Q: The target is the bacterial flagellar export chaperone FliS, with this sequence: MNYNASMRQYLNDDINAKTTSLDPHKIIEEVLKDLKKNMETLAYSIDHEPVISSIKSNSFSKSLTAIYILQSSLNFDDGEEIATNLFNIYEFCKNGIMKGFTKRDSKLIYDAIPPIDEILDGWKQIK

The starting minibinder is: QRKKKGNRSQIEYLARILRRFRKDLDQLKKDIEEEEPDDPDEDDELYEVIEDIKQRLMEALIERMRFLLHDYSGGGFPPDPAIFIQPFILP

The predicted pose of the binder on its target:
């Protein structure tokens, strides 16, 4: 059974190399950074790559996977209002990524990056 | 913050999130069918991307459930998460 190999594949290679120490706070920080990076790559690729592009497809897939990880990591027990707000922000981001990909509209993806930046900044301040 | 509630509740939450993503991806597939020109090669490539994402999300769910079950058992060998997700696959 290749559970560890499967996990490394889903978290992409850069995140796996940076988070092998398994610090949960660092893992979430790196997933947020990876989400932003892949959203930027996807949006740029929509404007500059052919309709069929492995760069576009890979960044789209990694962006959605990162959102799944972030939503699945939410803790509603200690702050239900904050967790609900984060869930809704991630939903907004997911919808922007999906509609931007389908309609080839990079603005929908670029517009979703500032909320991710705000979450990342706040996450870093918690430590 | 680490979650401290029972693993069954977390597994049910993860399954609900997966169903939500799968529903959105199914809708994305329908949107592509309605908006794309009649170019079958481009449609086929986009459908392959959507199916790849579905597989990645399912495998990420399985690995997340193995992590939760391992943490709950104190490092013992975890049960097979596929037992918990079969009802979500069959419809």
């Amino acid at each position: 059974m290749n559970y560890n190999a499967s996990m490394r594949q889903y978290l992409n290679d850069d995140i796996n190399a940076k988070t092998t120490s398994l610090d949960p706070h660092k893992i979430i920080e790196e997933v947020l950074k990876d989400l932003k990076k892949n959203m930027e790559t996807l949006a740029y690729s929509i404007d500059h790559e052919p309709v069929i592009s492995s760069i576009k497809s890979n960044s789209f897939s990694k962006s959605l996977t990162a959102i799944y990880i972030l939503q699945s990591s939410l803790n509603f027990d200690d702050g239900e209002e904050i967790a609900t707000n984060l869930f809704n922000i991630y939903e907004f981001c997911k919808n922007g990524i999906m509609k931007g990909f389908t309609k080839r509209d990079s603005k929908l993806i670029y517009d979703a990056i500032p909320p991710i930046d705000e979450i990342l900044d706040g996450w870093k301040q918690i430590k | 913050q680490r979650k401290k509630k029972g693993n069954r509740s977390q597994i049910e939450y993860l399954a609900r999130i997966l169903r939500r993503f799968r529903k959105d991806l199914d809708q994305l597939k329908k949107d592509i069918e309605e908006e794309e020109p009649d170019d079958p090669d481009e449609d086929d490539e986009l459908y392959e991307v959507i199916e790849d994402i579905k597989q990645r999300l399912m495998e990420a769910l399985i690995e997340r459930m193995r992590f939760l079950l391992h943490d709950y058992s104190g490092g013992g060998f975890p049960p097979d998460p596929a037992i918990f997700i079969q009802p979500f696959i069959l419809p």

A: Every structure and outcome here comes from computation, not from experiment.

Q: Does the binder swap Glu63Asp cost us anything in binding to FliS?

A: No cost; predicted binding holds. On the binder's second helix, Glu63 rests against target Ser6, which the shorter aspartate only grazes. The starting design remains the parent, the best so far, until a step improves on it.

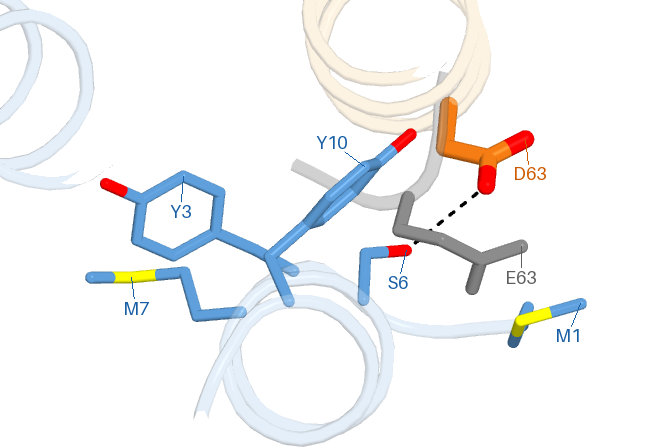
Glu63Asp, with the old side chain gray, the new one orange, and target residues including Tyr3, Ser6 and Tyr10 blue. The close-ups each come from a single predicted structure, whose polar contacts are dashed; the discussion ignores those that don't recur across predictions.

Q: How does the Arg66Met variant bind compared with the parent?

A: It is predicted to bind much as the parent does. The pose shifts, but neither side chain at this second-helix position keeps a lasting contact with FliS. The parent stays.

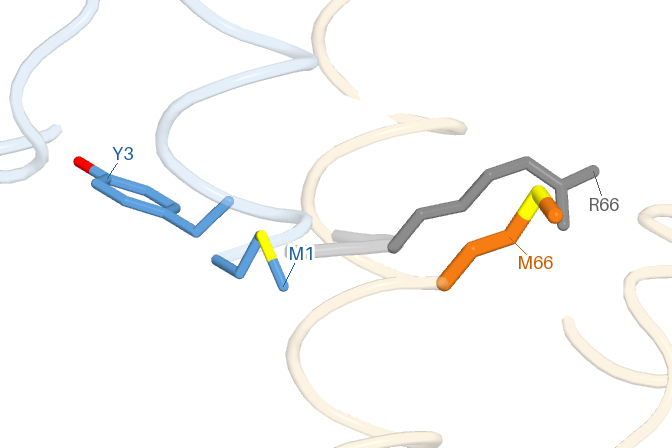
Arg66Met, with target Met1 and Tyr3.

Q: Is Phe21Gln tolerated without loss of affinity?

A: No, predicted affinity is lost, and the swap is dropped. From the first helix, Phe21 nestles against target Ile67, Tyr68 and Lys94. With glutamine the binder cannot be placed reliably, which suggests that a polar amide suits this largely nonpolar patch poorly.

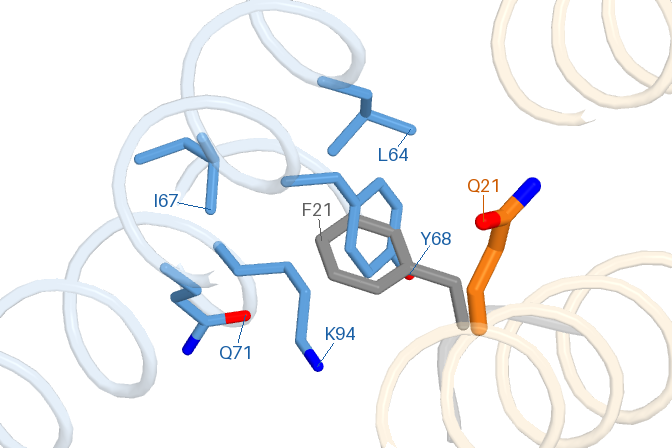
Phe21Gln, with target Ile67, Tyr68 and Lys94.

Q: Do Leu57Ile and Arg64Lys together cost us any binding?

A: No, the design gains predicted binding and becomes the parent. On the second helix, Ile57 keeps leucine's contact with target Tyr68 and adds Thr65. Arg64 only skims target Ser72 and Ser73, whereas Lys64 hydrogen-bonds to the Ser72 backbone and lies against target Tyr3. The pose shifts, giving binder Asp24 a hydrogen bond to target Tyr68 while binder Ile17 and Phe21 lose some packing. Neither swap can be credited alone.

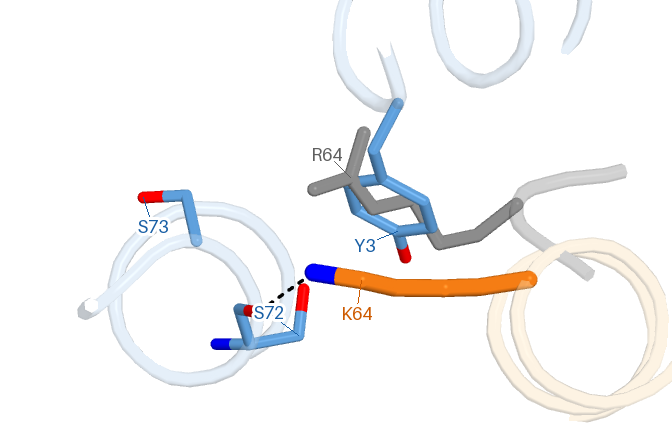
Arg64Lys, with target Tyr3, Ser72 and Ser73.

Q: Describe how the variant with Glu36Tyr and Glu59Met binds relative to the parent.

A: It is predicted to bind more tightly, and both swaps carry forward. In the binder's loop, Glu36 forms a salt bridge with target Arg104. Tyr36 instead packs against that arginine and hydrogen-bonds to both it and the target's Thr102 backbone. On the second helix, Met59 meets target Tyr10, as glutamate does. Tyrosine's mix of ring and hydroxyl may help, but so may the greasier methionine.

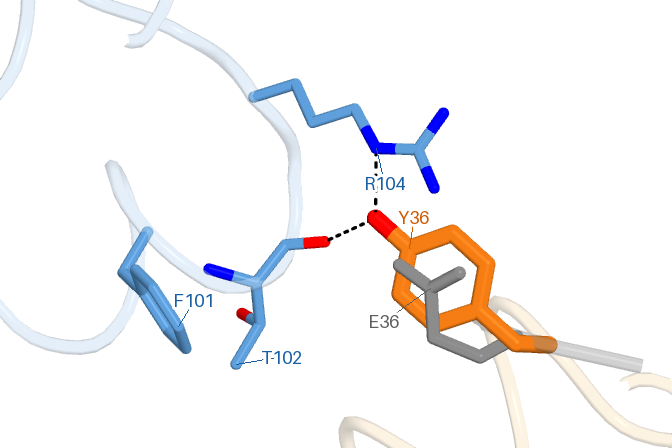
Glu36Tyr, with target Phe101, Thr102 and Arg104.

Q: Is Ile17Glu tolerated without loss of affinity?

A: No, predicted affinity falls sharply, so isoleucine stays. Ile17, on the first helix, sits against target Gln71, while the glutamate variant has no trustworthy pose. A likely reason is the cost of burying a charge near the target's aromatic Tyr68 and Phe87.

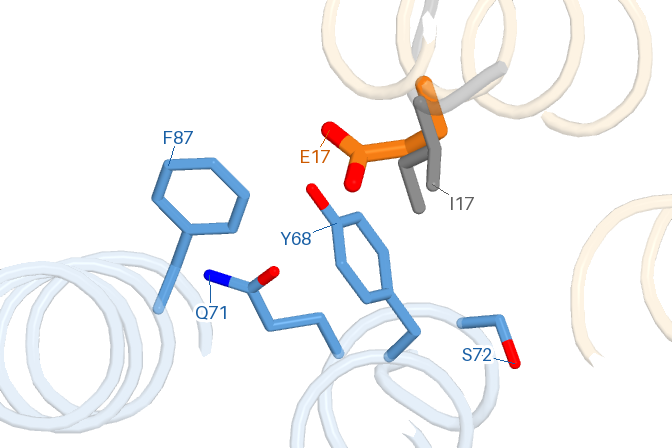
Ile17Glu, with target Tyr68, Gln71, Ser72 and Phe87.

Q: Does Tyr13Trp cost us anything in binding?

A: No, modelled binding holds, and the parent is unchanged. On the first helix, Tyr13 hydrogen-bonds to the backbone of target Gln71 and leans on target Phe76 and Phe87. Tryptophan preserves these contacts despite a shifted pose, so one aromatic hydrogen-bond donor seems to stand in for another.

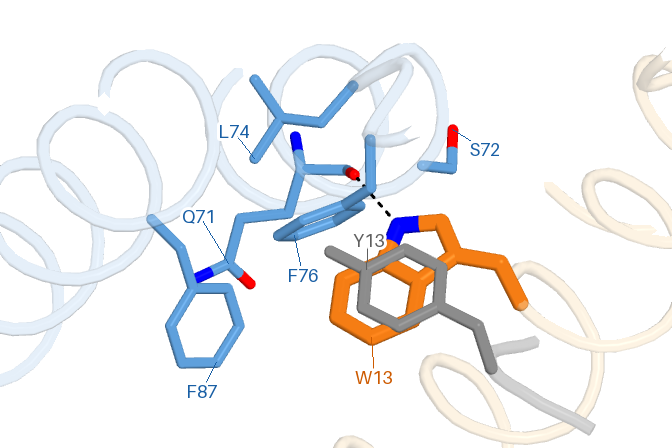
Tyr13Trp, with target Gln71, Ser72, Phe76 and Phe87.

Q: How does Tyr13Gln compare with the parent?

A: It is expected to bind about equally well, so tyrosine remains. Gln13 gives up target Phe87 but still touches Phe76, and its amide hydrogen-bonds to the target backbone at Gln71, Ser72 and Leu74. Reaching that backbone may matter more here than having a ring.

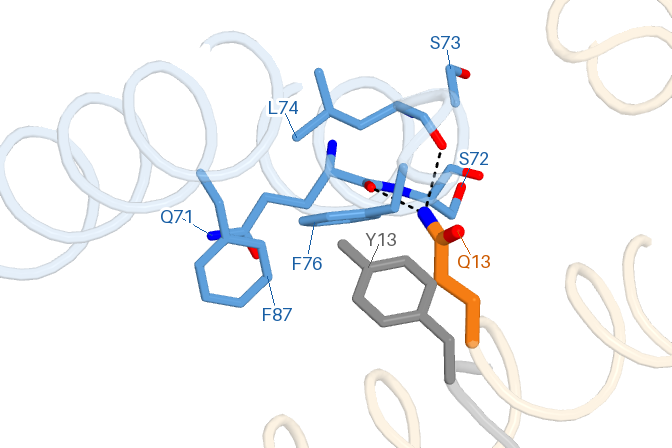
Tyr13Gln, with target Gln71, Ser72, Leu74 and Phe76.

Q: Are Glu45Arg and Ala60Gln tolerated together?

A: Yes, with predicted affinity about unchanged, so these second-helix swaps are not kept. Glu45 touches target Ile52 and hydrogen-bonds to Ser57, while arginine merely brushes them. Gln60 contacts target Tyr10, as alanine does. Either the weakened contacts matter little or the swaps offset each other.

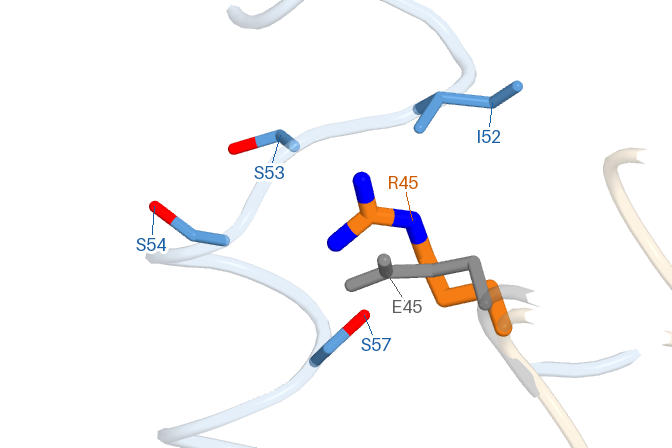
Glu45Arg, with target Ile52, Ser53, Ser54 and Ser57.

Q: Does Phe21Val cost us any binding?

A: No, it gains predicted binding and joins the parent. Like phenylalanine, valine lies against target Tyr68, but the pose moves. Binder Ile32 now meets target Phe101 and Thr102, while binder Tyr13 and Arg20 leave target Phe87. A compact side chain that, unlike glutamine, stays nonpolar may let the first helix settle better.

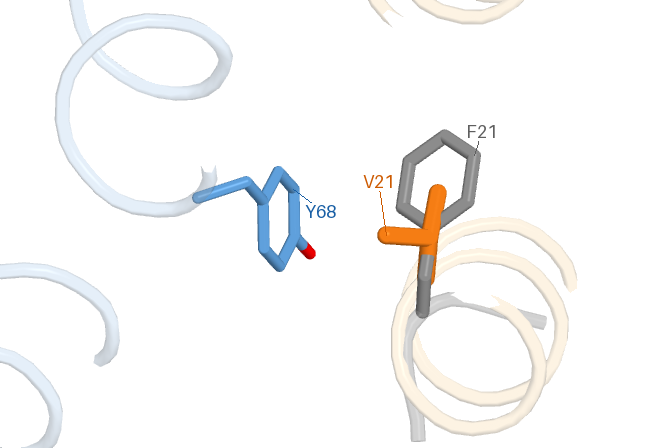
Phe21Val, with target Tyr68.

Q: Describe how the Leu46Ala variant binds compared with the parent.

A: It is computed to bind more tightly and becomes the new parent. Neither residue at this second-helix position steadily touches FliS, so direct contacts do not explain the gain. Elsewhere, binder Arg56 picks up a salt bridge to target Asp14 and a hydrogen bond to Asn58, so the effect may be indirect.

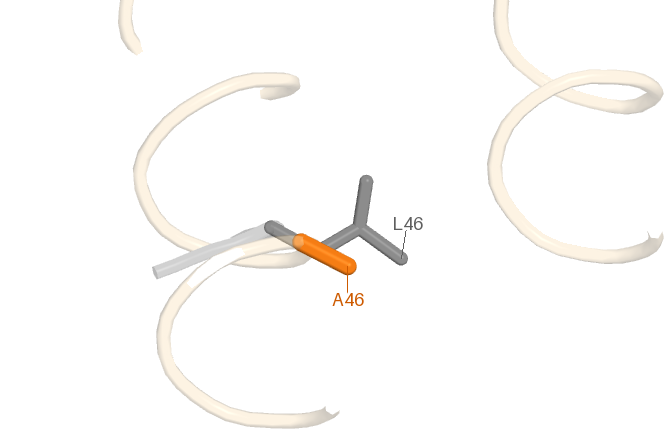
Leu46Ala, with no target residue near enough to draw.

Q: Is Ile62Met tolerated without loss of affinity?

A: Yes, expected affinity is about the same, and the parent stays. Neither side chain engages FliS consistently from this spot on the second helix. The salt bridge from binder Arg56 to target Asp14 disappears, which suggests that it is not decisive by itself.

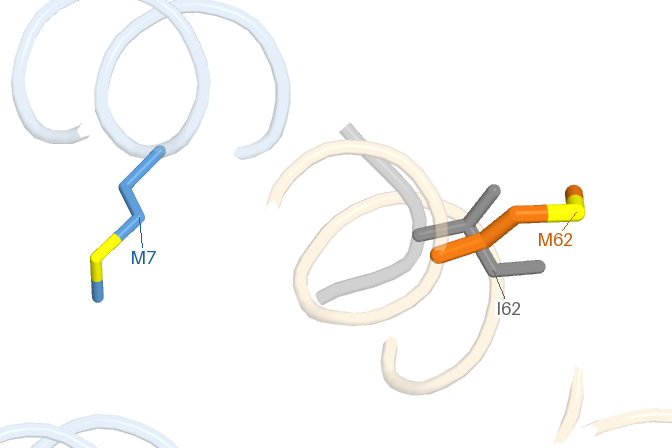
Ile62Met, with target Met7.

Q: Does Arg56Thr cost us anything in binding?

A: Yes, a great deal of predicted binding is lost, and the swap is rejected. From the second helix, Arg56 pairs with target Asp14, hydrogen-bonds to Asn58 and stretches along Ser61, Lys62 and Thr65. Threonine holds none of these, and the pose shifts. It is probably too short to replace arginine's combination of packing and polar reach.

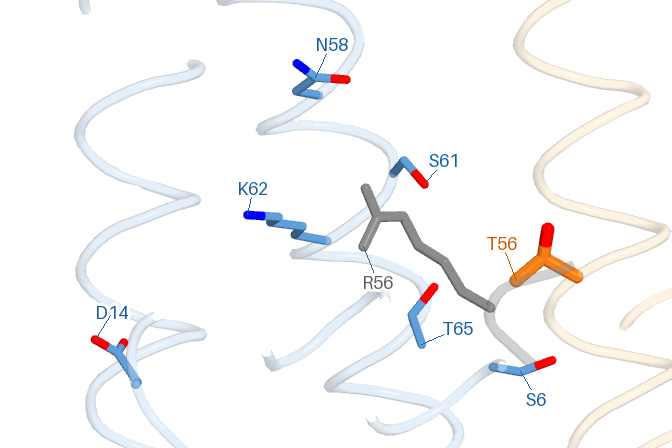
Arg56Thr, with target Asp14, Asn58, Ser61, Lys62 and Thr65.

Q: How does Arg20Phe bind relative to the parent?

A: Its predicted binding roughly matches the parent's, so arginine stays. On the first helix, Arg20 touches target Phe87 and forms a salt bridge with Glu91, but sits near the target's positive Lys94. Phenylalanine keeps only the Phe87 contact. Losing an attraction and a repulsion together may even out.

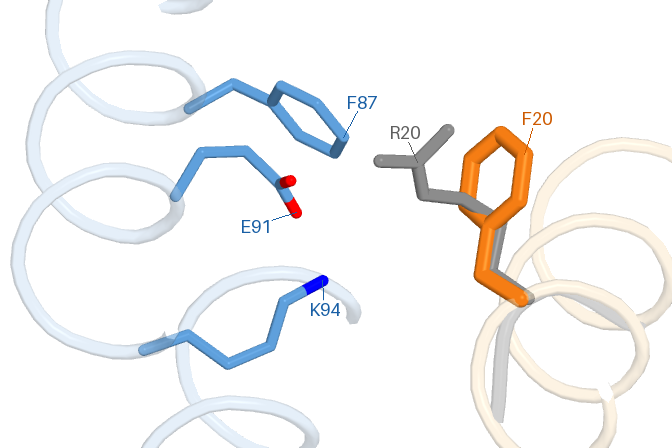
Arg20Phe, with target Phe87, Glu91 and Lys94.

Q: Are Val21Leu and Glu45Lys tolerated in one step?

A: No, predicted affinity drops steeply, and both are discarded. Leu21 still meets target Tyr68 and Lys45 still meets target Ile52, so their own contacts do not explain it. Binder Arg56 does lose its links to target Asp14 and Asn58. Since bulkier phenylalanine at 21 and positive arginine at 45 are tolerated in earlier designs, neither size nor charge is a clear culprit.

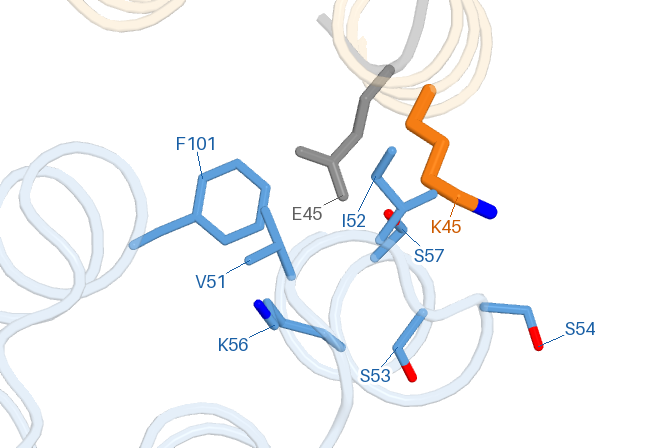
Glu45Lys, with target Ile52, Lys56, Ser57 and Phe101.

Q: Does Glu42Lys cost us any binding?

A: Yes, the predicted loss is large, so glutamate stays. On the second helix, Glu42 forms a salt bridge with target Arg104, whereas lysine finds no stable partner, plausibly because like charges repel. The pose shifts, and the salt bridges from binder Glu35 to target Lys103 and binder Arg56 to target Asp14 also break.

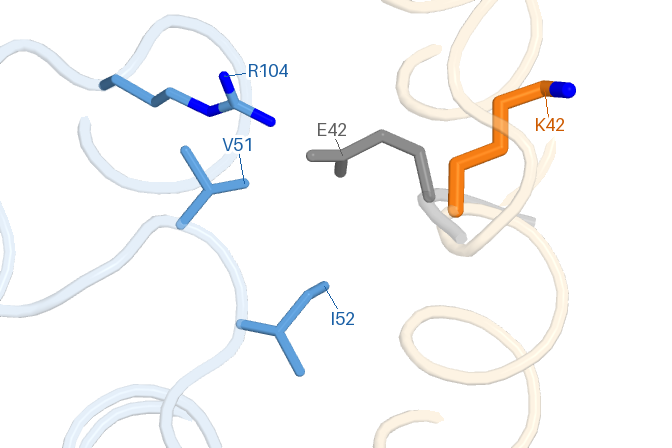
Glu42Lys, with target Val51, Ile52 and Arg104.

Q: Which design is best overall?

A: The one carrying Phe21Val, Glu36Tyr, Leu46Ala, Leu57Ile, Glu59Met and Arg64Lys. It is predicted to bind far better than the start, with a confidently modelled interface.

Its sequence is: QRKKKGNRSQIEYLARILRRVRKDLDQLKKDIEEEYPDDPDEDDEAYEVIEDIKQRIMMALIEKMRFLLHDYSGGGFPPDPAIFIQPFILP

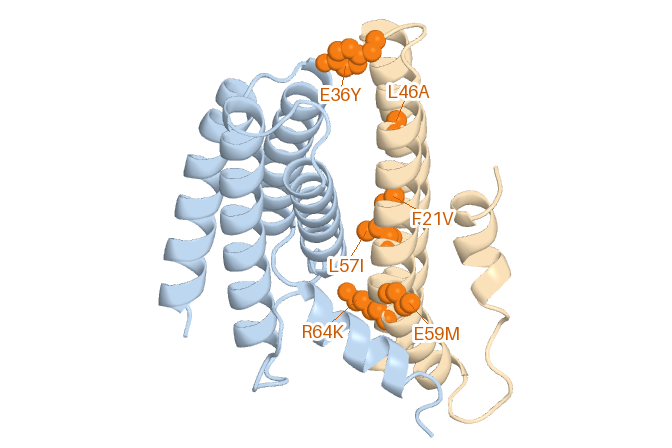
The whole final complex, with FliS pale blue, the binder pale orange and side chains that differ from the start as orange spheres.

Q: What does FliS want from a binder?

A: The predictions favor two helices with nonpolar side chains around target Tyr68 and polar anchors farther out. On the binder's first helix, that means hydrophobic isoleucine at 17 and compact valine at 21, with Asp24 bonding to target Tyr68 and Lys94. Position 13 accepts varied hydrogen-bond donors to the target's Gln71 backbone, and position 20 takes arginine or phenylalanine against target Phe87.

On the binder's second helix, they favor an acid at 42 facing target Arg104, a long arginine at 56 spanning target Asn58 to Thr65, and a small alanine at 46. Binder Ile57 with Lys64, and the loop's Tyr36 with Met59, are supported only as pairs.

The predictions argue against a negative charge at binder position 17, a polar amide at 21, a positive charge at 42, a short side chain at 56, and Leu21 combined with Lys45.